Mutations in a minibinder directed at a DUF5405 domain protein

The surface that the binder covers is formed mainly by helices of the target, a DUF5405 domain-containing protein from Erysipelotrichaceae, with a strand alongside. It is largely hydrophobic, interspersed with charged residues and histidines. The 67-residue binder lays its first and third helices against it.

Target sequence: MIILYKQYLIDSDGTQFILQKQVEAEKKDTKEKYIRKDNVGYYPSLETALKGCLHKILLEEVQEKTMTLKEVIEVIEKFHSSFREYLNGQ

Starting binder: SAGYSDSEIMSILMLVAARVLYGILVARGYHEEAAVIKKYADMKEEDVSEEIIEEFLRAMKDIKDSQ

Folding the sequences together gives this model.
Amino acid sequence: MIILYKQYLIDSDGTQFILQKQVEAEKKDTKEKYIRKDNVGYYPSLETALKGCLHKILLEEVQEKTMTLKEVIEVIEKFHSSFREYLNGQ
Amino acid sequence: SAGYSDSEIMSILMLVAARVLYGILVARGYHEEAAVIKKYADMKEEDVSEEIIEEFLRAMKDIKDSQ
């Protein structure tokens, strides 16, 4: 696995696909910053995991402002290109 | 990963993008644009090629640029 766009990754335990988000976190006692992976979705196939990922990205963008169609397409374009670039770089 | 080739992943990625965009276009009343995207949204994975993916990306860009 992993596909990275806006800190999202997809992993598998062999029976399902797990959508994870990398978040910057801080250790409680030392205030030291680190990267944590939060499980944010569980899916039966890669297709449903990718769809869920894109829906969550669009939902996050909509929560900040009403999106025009142009802005929606820009998000979908970036989603596609980021995963394509990840696969090519492996 | 999990038994998918890079080609299969790229095909699935295009289909997901097309199907999500199609739904948004229909929901917002962009029926002419939705009709253009429907071709890609309705494809089977095995029929998706690199040429088809490039064609889809161009169709999506054309819709964006018309806004």
């Amino acid at each position: 696995m992993i596909i990275l766009y806006k800190q999202y990754l997809i992993d598998s335990d062999g029976t399902q696909f797990i959508l994870q988000k990398q978040v910057e976190a801080e250790k409680k006692d030392t205030k030291e910053k680190y990267i944590r992976k939060d499980n944010v979705g569980y899916y039966p196939s890669l297709e449903t995991a990718l769809k869920g990922c894109l829906h969550k990205i669009l939902l996050e963008e909509v929560q900040e402002k009403t999106m025009t169609l142009k802005e929606v397409i820009e998000v979908i374009e970036k989603f596609h290109s980021s995963f394509r670039e990840y696969l090519n770089g492996q | 990963s999990a038994g998918y080739s890079d080609s299969e992943i790229m095909s699935i990625l295009m289909l997901v993008a097309a199907r999500v965009l199609y739904g948004i276009l229909v929901a917002r009343g962009y029926h002419e644009e939705a009709a253009v995207i429907k071709k890609y949204a309705d494809m089977k994975e095995e029929d998706v090629s690199e040429e088809i993916i490039e064609e889809f990306l161009r169709a999506m860009k054309d819709i964006k640029d018309s806004q």

All structures and mutational effects described here are computed predictions, not measurements. Each mutant is compared with the parent sequence, the best design up to that point, and only improvements are carried forward.

The first mutant has arginine in place of Lys64, which in the binder's third helix lies against target Lys70 and Ile73 and forms a salt bridge with Glu77. Its predicted binding parallels that of the parent sequence. Arginine keeps these contacts and also reaches target Glu74, but either positive side chain seems to serve.

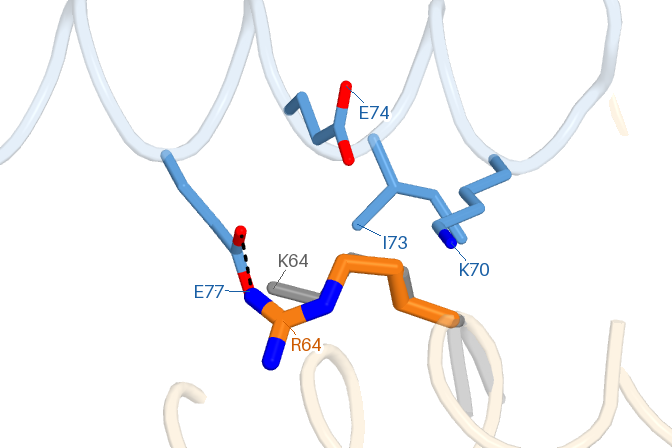
Arginine in place of Lys64 near target Lys70, Ile73, Glu74 and Glu77, with the old side chain gray, the new one orange and target residues blue. Each close-up shows one of several predicted models, with close polar atoms joined by dashes; a bond that most other predictions lack is treated as absent in the text.

Three mutations fall together in the first helix: glutamine in place of Leu21, alanine in place of Leu25 and aspartate in place of Arg28. The leucines cover target Ile73, Ile76 and Leu69, while the arginine hydrogen-bonds to the backbone of target Met67. If these are introduced, binding is expected to weaken greatly. No reliable bound arrangement emerges. Stripping nonpolar cover from a hydrophobic patch is a plausible cause, though no single mutation can be blamed.

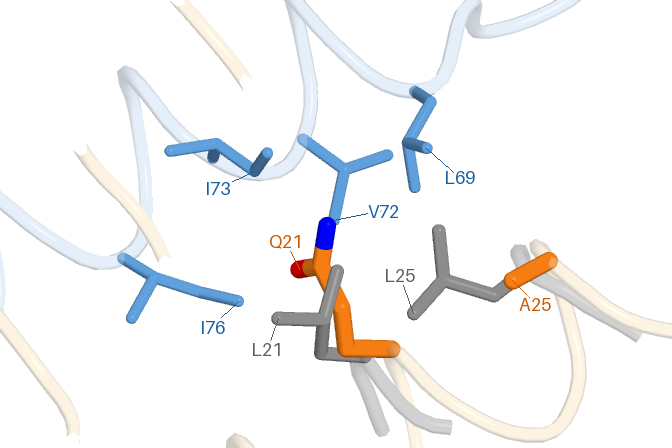
Glutamine in place of Leu21 and alanine in place of Leu25, near target Leu69, Val72, Ile73 and Ile76.

Binder Tyr30, in a loop, rests on target Leu69. With phenylalanine in its place, predicted contact with the target should persist unchanged. The ring still meets Leu69, suggesting that the hydroxyl contributes little.

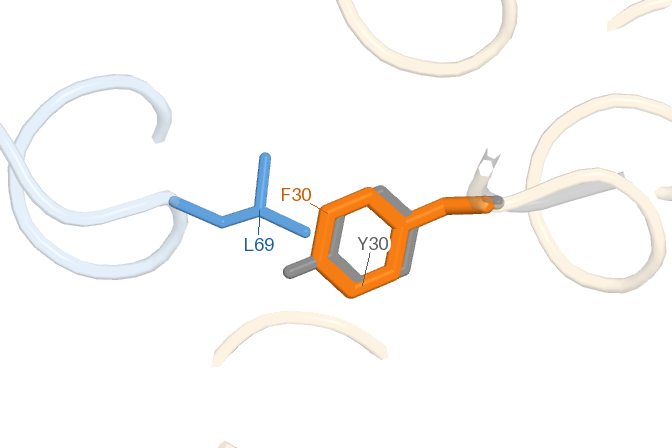
Phenylalanine in place of Tyr30, beside target Leu69.

Methionine in place of Arg28 alters the residue that bonds to the backbone of target Met67. Of parent and mutant, the better predicted binder is the mutant, which becomes the parent sequence. Methionine gives up the hydrogen bond and settles against target Leu69, while binder Ile9 gains target Phe83. A flexible nonpolar chain probably suits the exposed leucine better than a charged one.

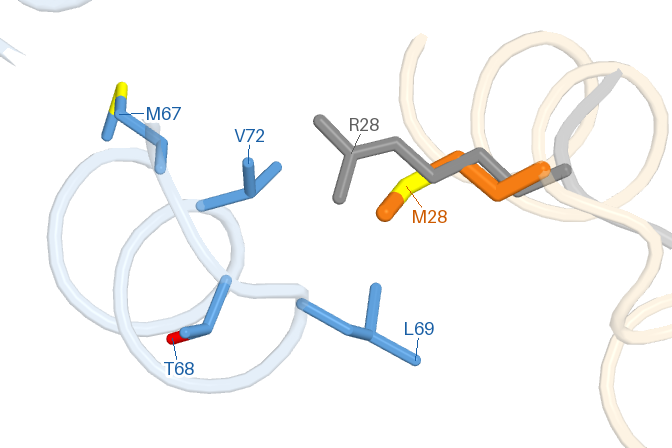
Methionine in place of Arg28, near target Met67, Thr68, Leu69 and Val72.

Arginine in place of Lys64, the partner of target Glu77, is tried again on this background. The binder shows parity in predicted affinity with the parent sequence. Arginine again keeps the salt bridge and adds target Glu74, while binder Met60 loses target Ile73.

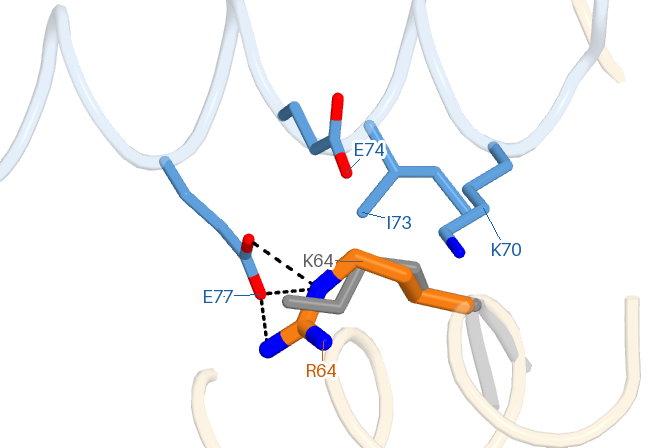
Arginine in place of Lys64, near target Lys70, Ile73, Glu74 and Glu77.

Another mutant combines isoleucine in place of Val16, aspartate in place of Leu25 and threonine in place of Leu57. Val16 sits among target Glu47, Leu50 and Lys51, Leu25 on Leu69, and Leu57 on His80. The combination is predicted to reduce affinity sharply. Isoleucine retains the valine's contacts, but aspartate and threonine scarcely reach their partners. These shorter, polar residues are the likelier culprits, particularly a carboxylate beside a leucine, though neither is tested alone.

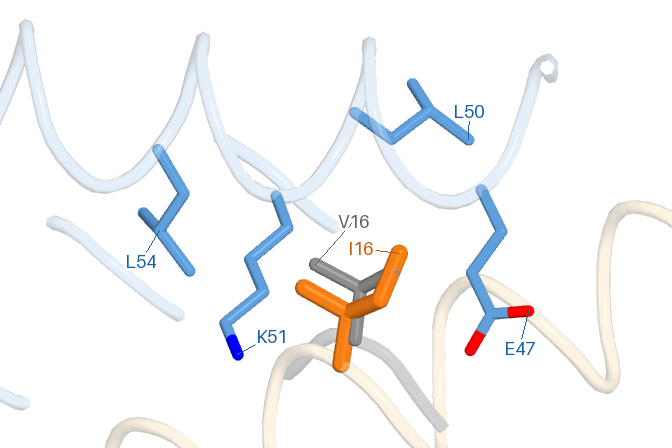
Isoleucine in place of Val16, near target Glu47, Leu50, Lys51 and Leu54.

Isoleucine in place of Tyr4 changes a binder loop residue lying on target Phe17 and Leu46. The mutant's modelled binding matches the parent's. Isoleucine only grazes both residues, so the tyrosine's contacts appear dispensable.

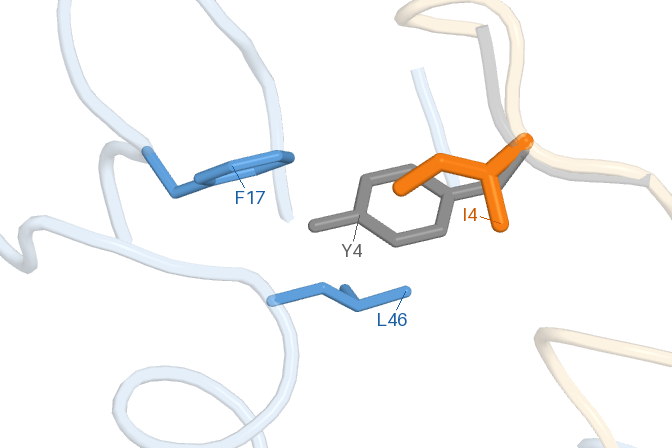
Isoleucine in place of Tyr4, near target Phe17 and Leu46.

Next come lysine in place of Val20, alanine in place of Leu21 and arginine in place of Glu54. The original residues meet, respectively, target Leu54 and His55, Ile76, and Arg84, the last through a salt bridge. If all three are introduced, predicted binding stays about the same. Lysine lies along target Leu54 and Leu58, alanine hardly reaches Ile76, and arginine finds no stable partner. The lysine's long hydrocarbon stem may offset the losses.

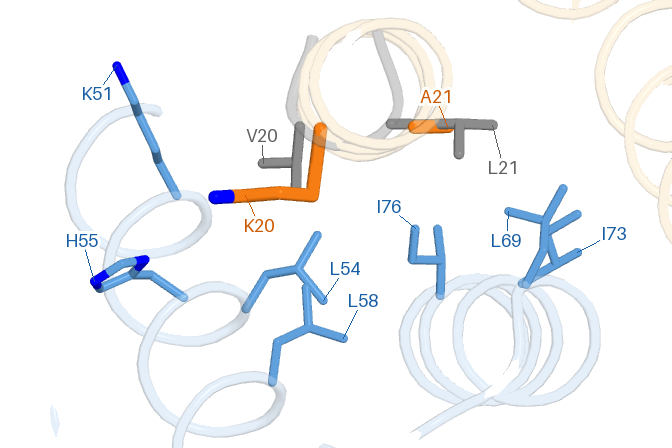
Lysine in place of Val20 and alanine in place of Leu21, near target Leu54, His55, Leu58 and Ile76.

Binder Leu13 nestles against target Phe79, His80 and Phe83. Phenylalanine in its place is combined with alanine in place of Val20, which meets target Leu54 and His55, and phenylalanine in place of Leu25, which meets Leu69. When these are applied, the modelled interaction should weaken markedly. The rings add target Leu50 and Ile73 respectively, but alanine nearly loses Leu54, and binder Met60 and Lys64 no longer lie against target Glu77. Bulk at two sites and a gap between them may unsettle the helix.

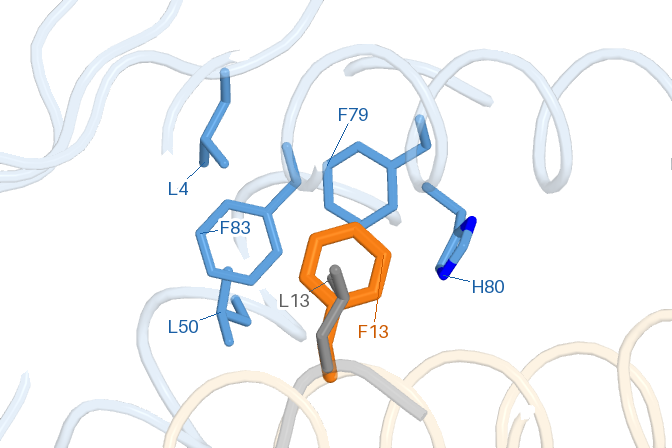
Phenylalanine in place of Leu13, near target Leu4, Leu50, Phe79, His80 and Phe83.

Methionine in place of Leu25 again varies the cover over target Leu69. Of mutant and parent sequence, neither is predicted to be the better binder. Methionine keeps that contact, as might be expected of a similarly sized nonpolar residue.

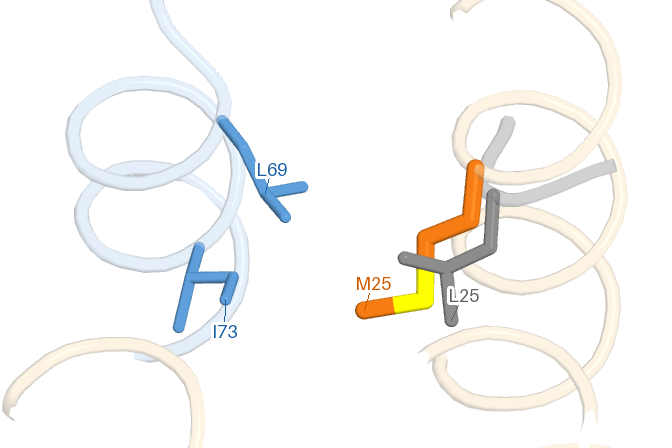
Methionine in place of Leu25, near target Leu69 and Ile73.

Early in the first helix, binder Ile9 touches target Met1, Leu46, Phe83 and Leu87. With methionine in its place, the binder shows a gain in predicted affinity, and this mutant becomes the parent sequence. Methionine drops Met1 and keeps the others. The contacts alone do not explain the gain, although an unbranched chain may fit this hydrophobic cluster more easily.

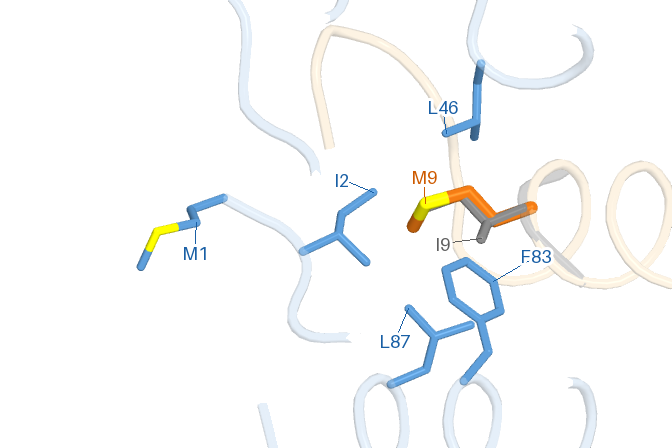
Methionine in place of Ile9, near target Met1, Ile2, Leu46, Phe83 and Leu87.

A further mutant has phenylalanine in place of Ala2, glutamate in place of Ala17 and arginine in place of Lys64. Ala2 touches target Phe17, Ala17 only brushes target Leu54 and Ile76, and Lys64 pairs with Glu77. Together they are predicted to enhance affinity, and all three pass into the parent sequence. Phenylalanine spreads over target Ile2, Ile10, Asp11, Ser12 and Phe17. Glutamate lies against target Ile76 and hydrogen-bonds to His80, while arginine keeps the lysine's contacts. Since arginine alone was neutral on earlier backgrounds, the gain more plausibly comes from one or both replaced alanines.

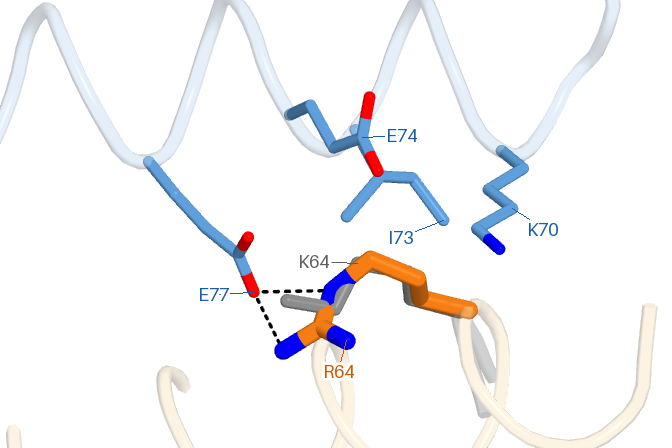
Arginine in place of Lys64, near target Lys70, Ile73, Glu74 and Glu77.

Aspartate in place of Glu17 shortens the binder side chain that meets target Ile76 and bonds to His80. This mutant's computed binding is on a par with the parent's. Aspartate keeps Ile76 but loses His80, so the hydrogen bond seems to matter little.

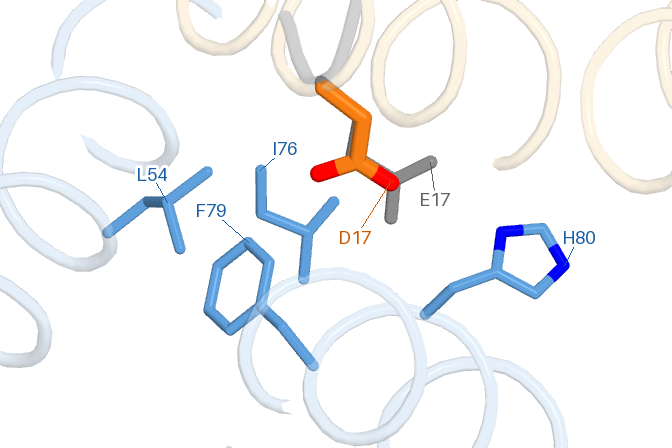
Aspartate in place of Glu17, near target Leu54, Ile76, Phe79 and His80.

Phenylalanine in place of Leu13, against target Phe79, His80 and Phe83, is now tried alone. If it is introduced, binding is expected to stay about the same. The ring exchanges His80 for target Leu4 and Leu50. The site evidently has room, which suggests that this mutation alone does not account for the earlier triple mutant's decline, although the background differs.

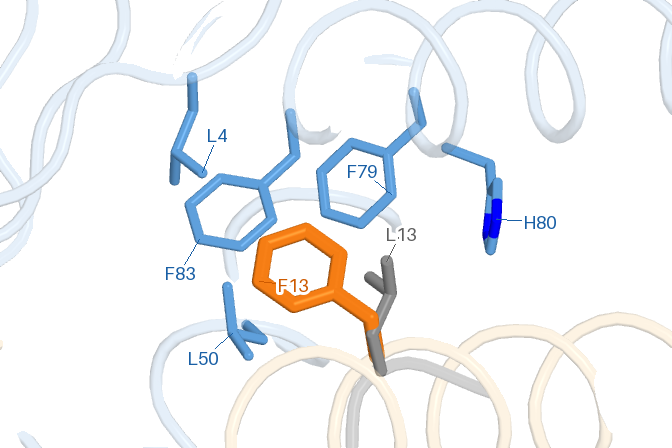
Phenylalanine in place of Leu13, near target Leu4, Leu50, Phe79, His80 and Phe83.

Isoleucine in place of Met9 restores the starting residue where methionine meets target Leu46, Phe83 and Leu87. When it is applied, the predicted interaction should weaken. Isoleucine touches target Met1 and Leu87 but loses Leu46 and Phe83. Methionine is thus preferred on both backgrounds, probably for its reach and flexibility.

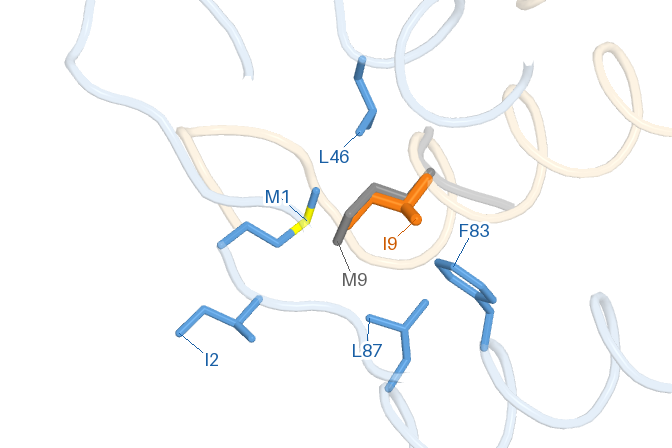
Isoleucine in place of Met9, near target Met1, Ile2, Leu46, Phe83 and Leu87.

Tryptophan in place of Glu50 changes a third-helix residue that forms a salt bridge with target Arg84. Between mutant and parent, the prediction favors neither. Tryptophan makes only glancing contact with Arg84. The bridge may be expendable because binder Glu54 also pairs with that arginine.

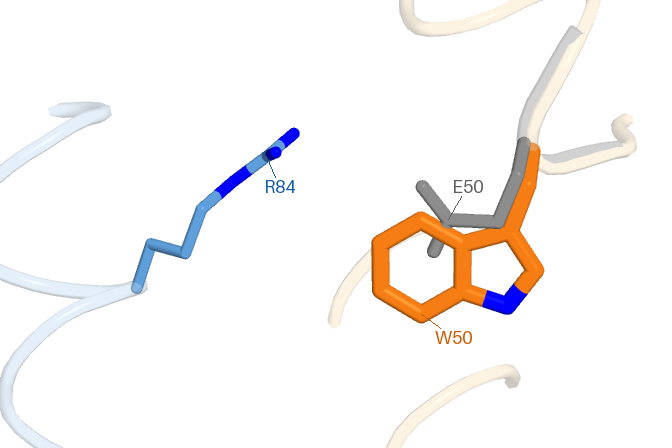
Tryptophan in place of Glu50, beside target Arg84.

With asparagine in place of Glu17, the neighbor of target Ile76 and His80, the binder shows predicted affinity level with the parent's. Like aspartate, asparagine retains only Ile76, so negative charge also appears unnecessary here.

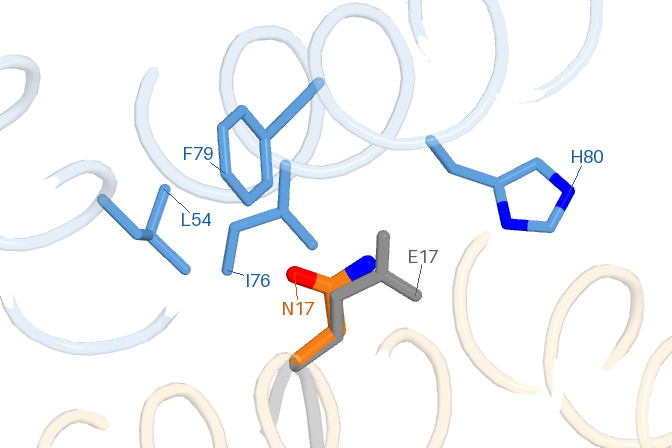
Asparagine in place of Glu17, near target Leu54, Ile76, Phe79 and His80.

Alanine in place of Leu13 is combined with phenylalanine in place of Leu25 and aspartate in place of Glu54. The original residues meet, respectively, target Phe79, His80 and Phe83, Leu69, and Arg84. The set is predicted to preserve affinity. Alanine keeps only Phe83, phenylalanine covers Leu69 and Ile73, and aspartate loses the salt bridge. Binder Met10 and Glu17 pick up target His80 and Phe79, perhaps compensating for the smaller residue.

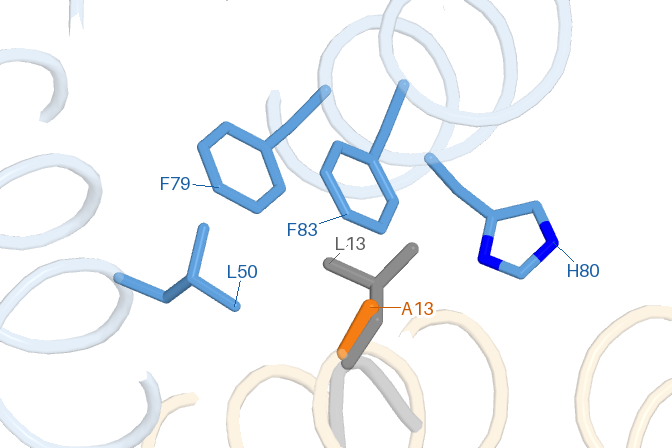
Alanine in place of Leu13, near target Leu50, Phe79, His80 and Phe83.

Methionine in place of Lys61 alters a third-helix residue that only skims target Glu77. The mutant's predicted binding parallels the parent's. Methionine is equally remote, so this position probably lies at the margin of the interface.

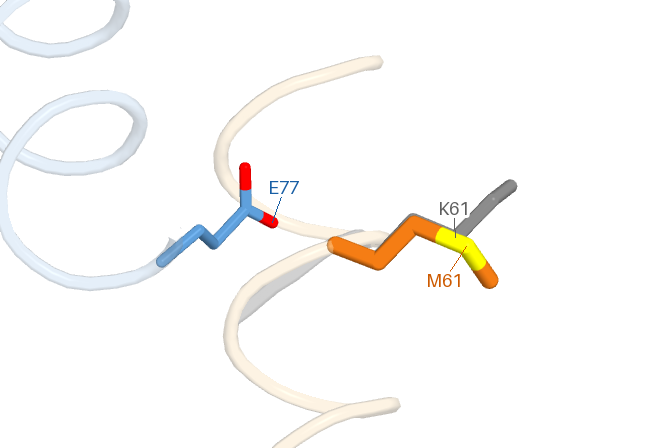
Methionine in place of Lys61, near target Glu77.

The best design overall carries Phe2, Met9, Glu17, Met28 and Arg64. It is predicted to bind far better than the starting binder, and its interface is modelled with confidence.

Final binder: SFGYSDSEMMSILMLVEARVLYGILVAMGYHEEAAVIKKYADMKEEDVSEEIIEEFLRAMKDIRDSQ

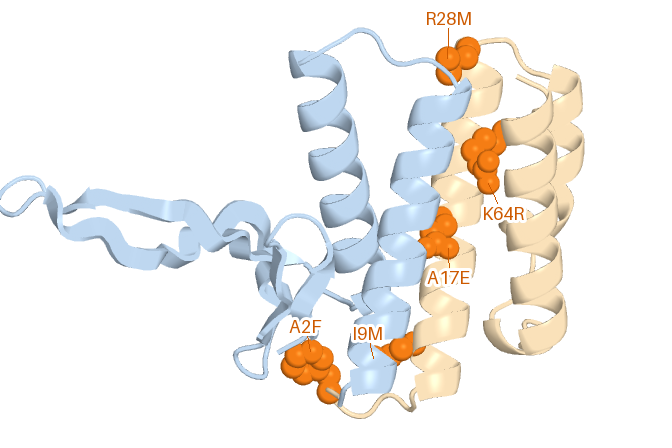
The final complex, with the target pale blue, the binder pale orange and side chains that differ from the start as orange spheres.

The predictions favor nonpolar coverage at both ends of the binder's first helix. The clearest preferences are methionine at binder position 9, against target Leu46, Phe83 and Leu87, and methionine at 28, against target Leu69. Binder position 25 accepts leucine, methionine or, in one combination, phenylalanine. Phenylalanine at 2, over the target's strand, and glutamate at 17, over target Ile76, belong to a favored combination, though aspartate or asparagine serves equally at 17.

Between the ends, binder position 13 tolerates varied nonpolar sizes, while position 20 may need enough hydrocarbon to reach target Leu54. Lysine or arginine at binder position 64 suits target Glu77, and individual salt bridges to target Arg84 seem optional. What the predictions discourage is isoleucine at 9 and shrinking or polarizing several hydrophobic contacts at once, especially around target Leu69, Ile73 and Ile76.